Shaping a nanobody against the protease inhibitor Inh

The chemical problem on the protease inhibitor Inh from Rhodobacterales is one of mixed character. The site combines aromatic and aliphatic side chains on its strands with loops bearing acidic groups and histidine. A binder has to cover the greasy parts while finding partners for the polar groups it takes out of water.

The target sequence: MMRCLVACLICAATPLWAEEPLDGAAFEARVTGKTLTFQVQGQSYGAEQYLPGRRVIWAFDGGPCHAGHWFEPDPGRICFRYDHDPGDLQCWAFFDDGGQLRARFEGALPQDDLIEARRSPVPLACPGPDVGV

The starting nanobody, of 123 residues: QVQLVESGGGLAKPGGSLRLSCVATGTISDAISVGWYRQAPGKDRELVAEIKLRIFKKYADSVKGRFTISRDDAKNAVYLQMSDLKSEDTAVYYCNIKIPRDSYYYSDYDDYWGQGTRVTVSS

Co-folded model of the target and the binder:
Amino acid sequence: MMRCLVACLICAATPLWAEEPLDGAAFEARVTGKTLTFQVQGQSYGAEQYLPGRRVIWAFDGGPCHAGHWFEPDPGRICFRYDHDPGDLQCWAFFDDGGQLRARFEGALPQDDLIEARRSPVPLACPGPDVGV
Amino acid sequence: QVQLVESGGGLAKPGGSLRLSCVATGTISDAISVGWYRQAPGKDRELVAEIKLRIFKKYADSVKGRFTISRDDAKNAVYLQMSDLKSEDTAVYYCNIKIPRDSYYYSDYDDYWGQGTRVTVSS
């Protein structure tokens, strides 16, 4: 009588590899002096120019430019403060994904990660709200 | 100055659906956040759903899996698709849009609210 117990079927858990985000020094070395464009799920999202002194200029796709800066309040947590909304702190984790940056907004799902599409030394072209002709 | 016009509220049965719309009188493509809040009688206004930084959707735990927020920048509109409605979803629903100001560095956005649209869920 083999009423065997076969118990054990914990065959579910495939371990997820946790990537380690760049710290501020590694992030700074990667981005300073460059303009990066970002996509989300293959669609153009925006671009950011990274300047010396941890300064930035950001534009959403089709939108005006906004100046700001970044800092690292905790290791691997990169936070941005833009001059037009100084009360709203935007914090991200940045990952090196095969030579591309991948950015995760704090608390967001991985499927909404921004992916670096282009990196260039050319400054961001800013059409500003006062651009005449 | 942006004005918001909400619509789509009304009476629904439990398990039913409604779609709320919020149309702005100006462009919302540069908005830092768009969202829906609700206030039930005798309660504080609470966040229901928001989109931050154009794409990052966040939901109150009580509505996750039942409500979907979306935006259409070409129509200057924000939507809340409400499904599987429950009696506790009964409230006045308010649209909120935060748009960055163009000119100065203190507290630099304008915070716009609609006048509300009533949702009643009853058997």

Numbering runs sequentially along each chain and follows no antibody scheme. All structures and effects described here come from computation, not from experiment. Each variant carries a change in the binder and is compared with the parent sequence, meaning the best design up to that point.

What does Ser107Gly do in the binder's CDR3 loop? Prediction: binding is expected to stay about the same. The serine has no lasting contact with the target, and the glycine only grazes target His84. Removing the hydroxyl appears to cost little, and the starting design remains the parent.

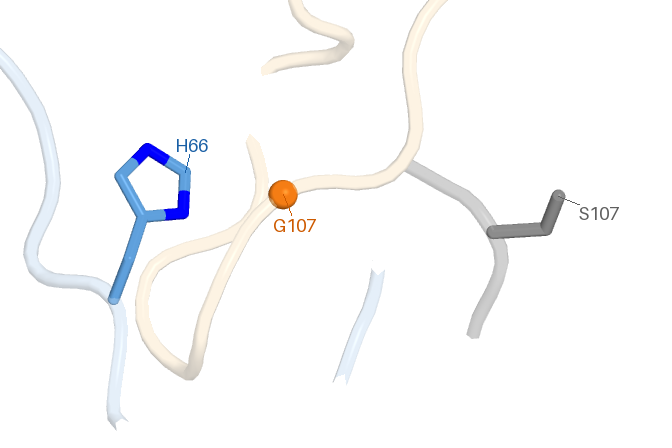
Ser107Gly near target His66, with the old binder laid onto the new pose; in all close-ups the old side chain is gray, the new one orange and the target's residues blue. In every panel, a dashed line is a polar contact in that particular model; some don't hold up in repeat predictions, and the text doesn't count them.

What follows from Arg54Gly in CDR2? Prediction: the variant is expected to be a much weaker binder and is set aside. The arginine rests against target Phe60 and hydrogen-bonds to the backbone of target Asp61. With glycine, the binder cannot be placed reliably. Losing the long side chain, and perhaps loosening the loop, may account for this.

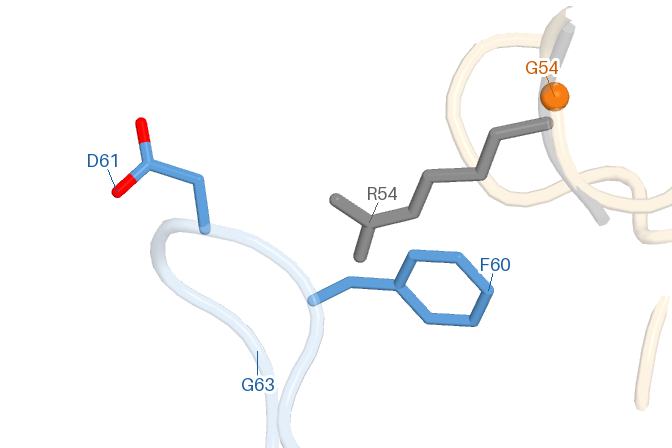
Arg54Gly with target Phe60, Asp61 and Gly63.

How does Leu53Thr, one position earlier, fare? Prediction: a much weaker binder is expected, so leucine stays. Leu53 lies against target Phe60, Gln90 and Phe105 and makes a backbone hydrogen bond with target Tyr45. The threonine variant has no convincing bound arrangement. Its shorter, more polar side chain probably covers this largely aromatic surface poorly.

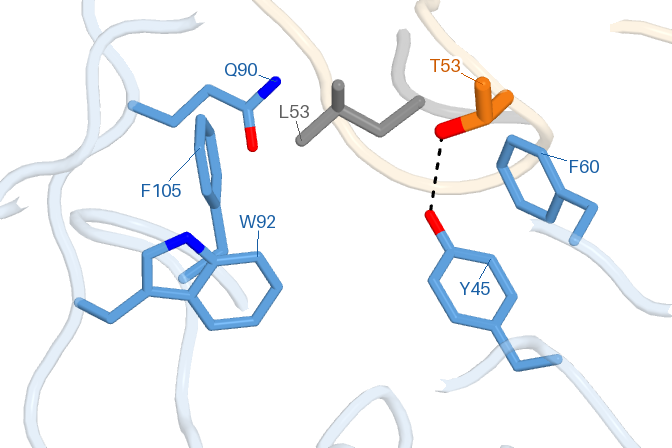
Leu53Thr with target Tyr45, Phe60, Gln90, Trp92 and Phe105.

What is the effect of Ile55Pro, also in CDR2? Prediction: this is expected to be a far weaker binder, and the parent is unchanged. The isoleucine makes nonpolar contact with target Val40 and Tyr45, whereas the proline variant has no dependable placement. Proline is also nonpolar, but it restricts the backbone and lacks an amide hydrogen, which may distort the loop.

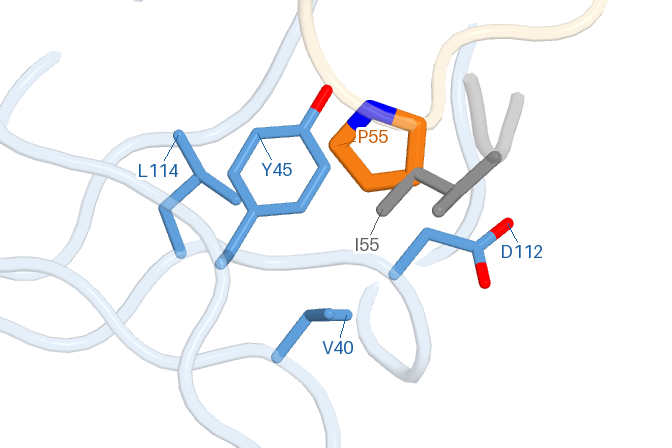
Ile55Pro with target Val40, Tyr45, Asp112 and Leu114.

What about Ile55Asp at the same position? Prediction: the variant is expected to bind far more weakly and is dropped. Its position on the target is uncertain. A carboxylate is costly to remove from water, and target Val40 and the ring of Tyr45 would probably offer little in return.

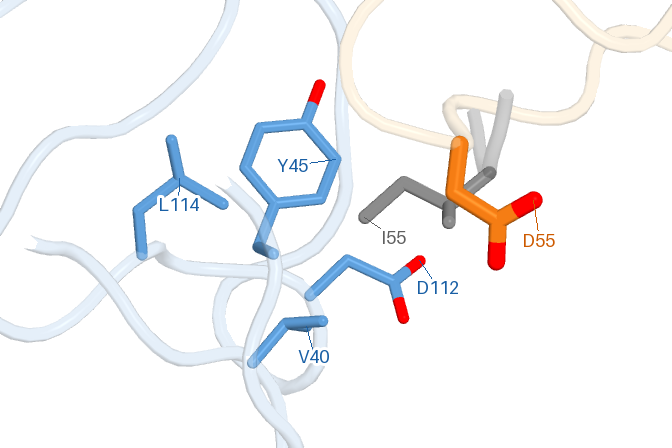
Ile55Asp, with the variant laid onto the earlier design's pose, beside target Val40, Tyr45, Asp112 and Leu114.

What happens with Asp108Glu in CDR3? Prediction: an equally strong binder, more or less, is expected, and the parent stands. The aspartate just brushes target His84, and the glutamate finds no regular partner. Lengthening an acid that is hardly engaged seems to matter little.

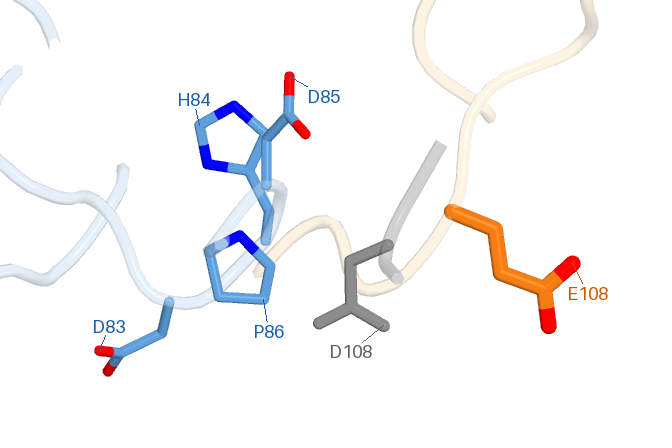
Asp108Glu with target Asp83, His84, Asp85 and Pro86.

How does the binder respond to Ile55Val? Prediction: it is expected to be a stronger binder, and this variant becomes the parent sequence. Valine is one carbon smaller but keeps the branched, nonpolar contact with target Val40 and Tyr45. Elsewhere, binder Lys57 gains a salt bridge to target Asp112, binder Lys58 hydrogen-bonds to the backbone of target Glu106, and binder Tyr106 meets target His84. Binder Leu53 loses touch with target Phe60. The smaller side chain may let the loop settle differently, without the charge of aspartate or the constraint of proline.

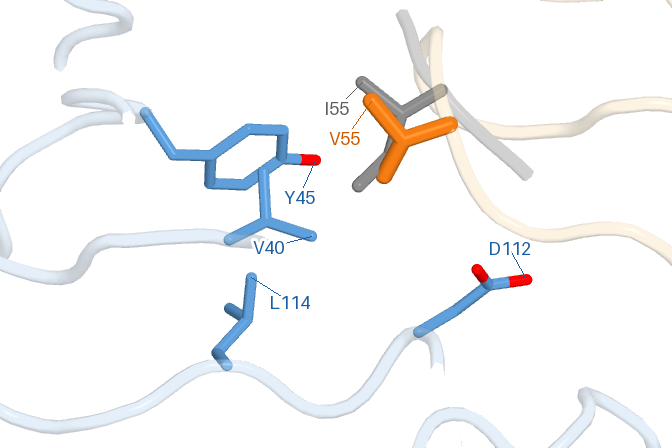
Ile55Val with target Val40, Tyr45, Asp112 and Leu114.

What does Phe56Pro do to this parent? Prediction: a far weaker binder is expected, and phenylalanine is retained. Its ring sits among target Tyr45, Trp92, Phe105, Ala108, Asp112 and Leu114. No trustworthy complex emerges with proline, which probably leaves this mostly hydrophobic space unfilled and may also bend the loop.

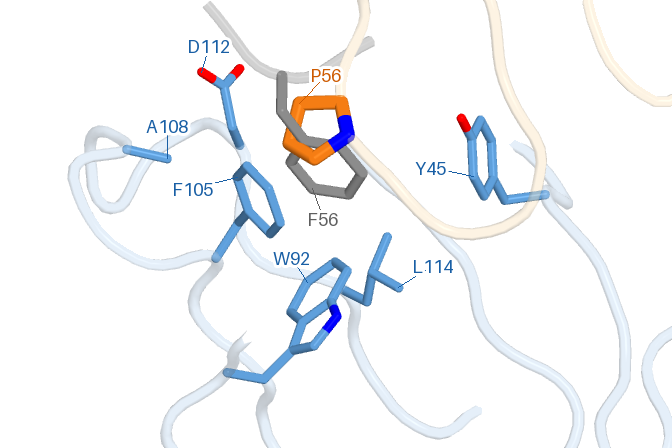
Phe56Pro with target Tyr45, Trp92, Phe105, Ala108, Asp112 and Leu114.

What comes of Leu53Phe? Prediction: the variant is expected to be a weaker binder and is not kept. Phenylalanine preserves the backbone hydrogen bond with target Tyr45 and the contacts with target Gln90 and Phe105, and it also reaches target Phe60. Binder Tyr106 and Ser107 pick up contacts with target His66 and His84, respectively. These additions do not explain the decline. Taken with the threonine result, it suggests that this spot suits a medium-sized aliphatic side chain.

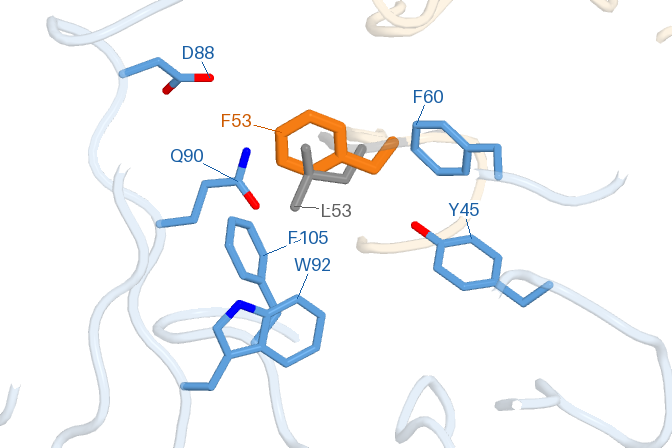
Leu53Phe with target Tyr45, Phe60, Asp88, Gln90, Trp92 and Phe105.

How does Lys58Tyr in CDR2 compare? Prediction: it is expected to be a much weaker binder, so lysine stays. The lysine lies along target Phe105 and Gly107 and hydrogen-bonds to the backbone of target Glu106. With tyrosine, the binding arrangement is unresolved. A rigid, neutral ring may be unable to follow the path of a flexible, positively charged chain.

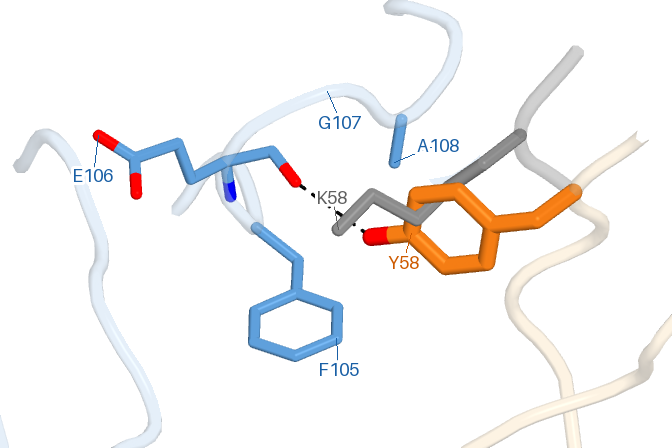
Lys58Tyr with target Phe105, Glu106, Gly107 and Ala108.

What is the effect of Ile32Tyr in CDR1? Prediction: a weaker binder is expected, and the change is discarded. The isoleucine has no consistent target contact in this parent, while tyrosine leans on target Asp88 and hydrogen-bonds to it. The contacts do not account for the loss, and they show that a new hydrogen bond need not improve a design.

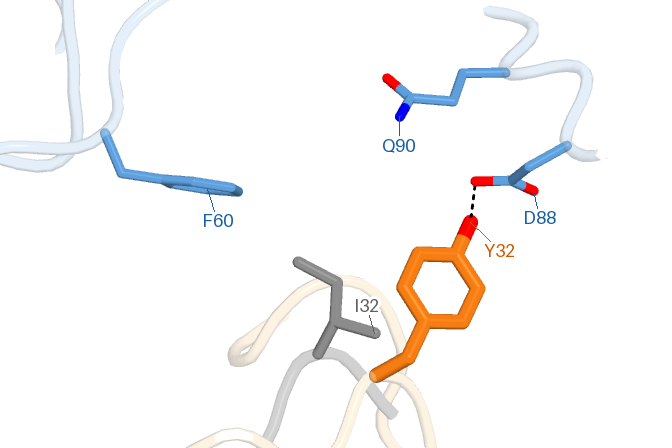
Ile32Tyr with target Phe60, Asp88 and Gln90.

What follows from Lys57Asn in CDR2? Prediction: this variant is expected to be a far weaker binder, leaving the parent as it is. The lysine engages target Asp112 through both a backbone hydrogen bond and a salt bridge. Asparagine yields no reliable bound structure. It is shorter and neutral, so the lost charge pairing is a plausible cause.

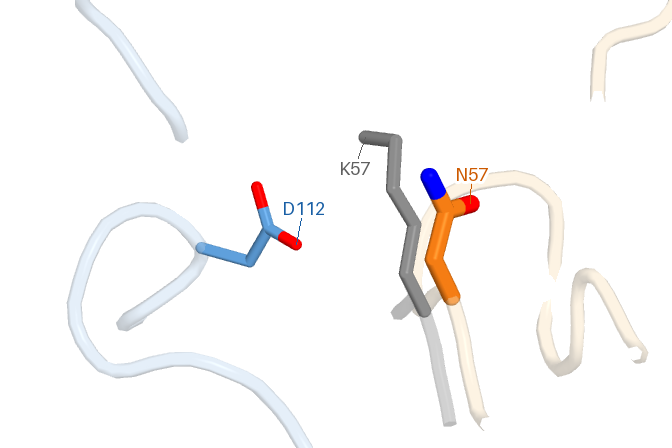
Lys57Asn with target Asp112.

What about Lys57Arg at the same position? Prediction: it is expected to be a much stronger binder and becomes the parent sequence, with Val55 carried along. Arginine keeps both interactions with target Asp112. It also rests against target Leu109 and forms a backbone-to-backbone hydrogen bond with it. Binder Tyr106 gains contact with target Phe60, while binder Phe56 loses target Ala108. A long, positive side chain seems to suit this spot, and arginine's broader end may help seat it against the target loop.

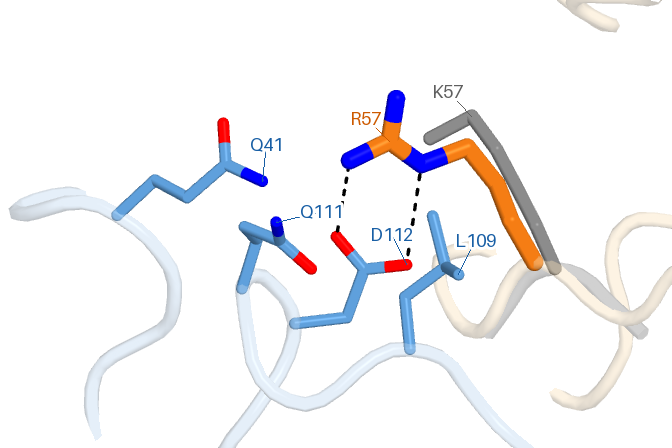
Lys57Arg with target Gln41, Leu109, Gln111 and Asp112.

How does Tyr104Gly in CDR3 fare? Prediction: the variant is expected to bind about as well as its parent and is not adopted. The tyrosine touches target Pro64 and makes a backbone hydrogen bond with target His66, whereas glycine makes one with target His84. Binder Tyr105 now contacts target Asp85, and binder Tyr106 and Ser107 form backbone hydrogen bonds with that aspartate, though Tyr106 leaves target His84. The loop appears to trade one set of contacts for a comparable one.

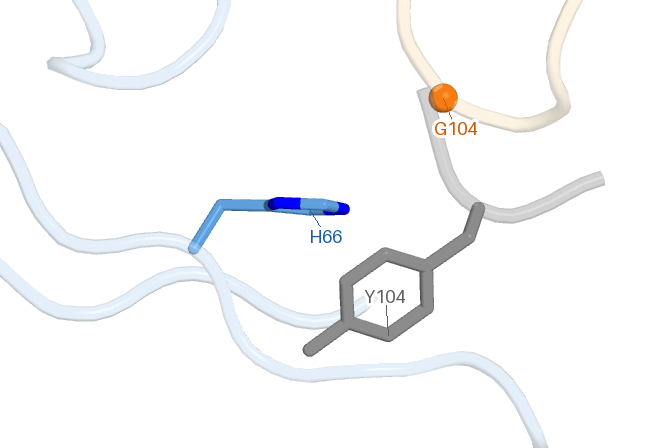
Tyr104Gly near target His66, with the old binder laid onto the new pose.

What does Ser107Gly do in the current parent? Prediction: again, a similarly strong binder is expected, and serine stays. Here the serine bonds to the backbone of target His84 through both its own backbone and its hydroxyl. Glycine keeps the backbone link, and binder Tyr109 gains a hydrogen bond to target Asp85. The hydroxyl seems dispensable in both parents.

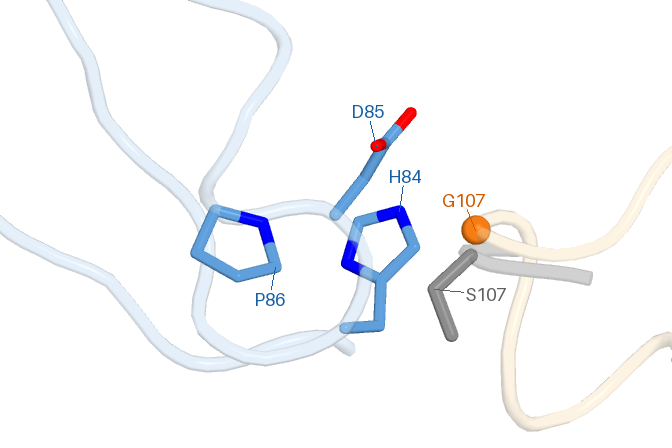
Ser107Gly with target His84, Asp85 and Pro86.

The best design overall is Ile55Val + Lys57Arg. It is expected to be a much stronger binder than the starting nanobody, although its modelled interface is only moderately certain.

Its sequence: QVQLVESGGGLAKPGGSLRLSCVATGTISDAISVGWYRQAPGKDRELVAEIKLRVFRKYADSVKGRFTISRDDAKNAVYLQMSDLKSEDTAVYYCNIKIPRDSYYYSDYDDYWGQGTRVTVSS

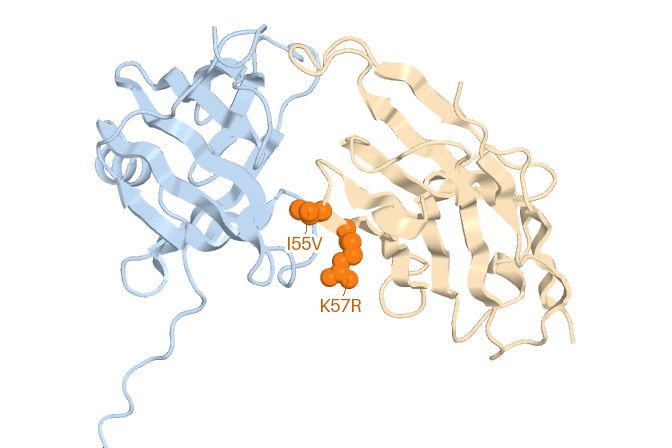
The whole final complex, with the target pale blue, the binder pale orange and the changed side chains, Val55 and Arg57, as orange spheres.

The predictions favor a binder whose CDR2 carries the interface. For the target's nonpolar strands, they favor leucine at binder position 53 against Gln90 and Phe105, and a compact valine at 55 against Val40 and Tyr45. They also favor retaining the aromatic ring at 56 among target Tyr45, Trp92, Phe105 and Leu114. Around these belong long, positive side chains: arginine at 54 on target Phe60, arginine at 57 by target Leu109 and Asp112, and lysine at 58 along the target backbone at Glu106. Binder Lys52 also pairs with target Asp88, but is untested. CDR3 adds contacts around target His66 and His84 and appears tolerant at positions 104, 107 and 108.

The predictions argue against proline at binder positions 55 and 56, an acid at 55, short replacements at 53, 54 and 57, and aromatic rings at 32, 53 and 58. On this target, they favor side chains matched in size and charge to their surroundings over those that simply add contacts.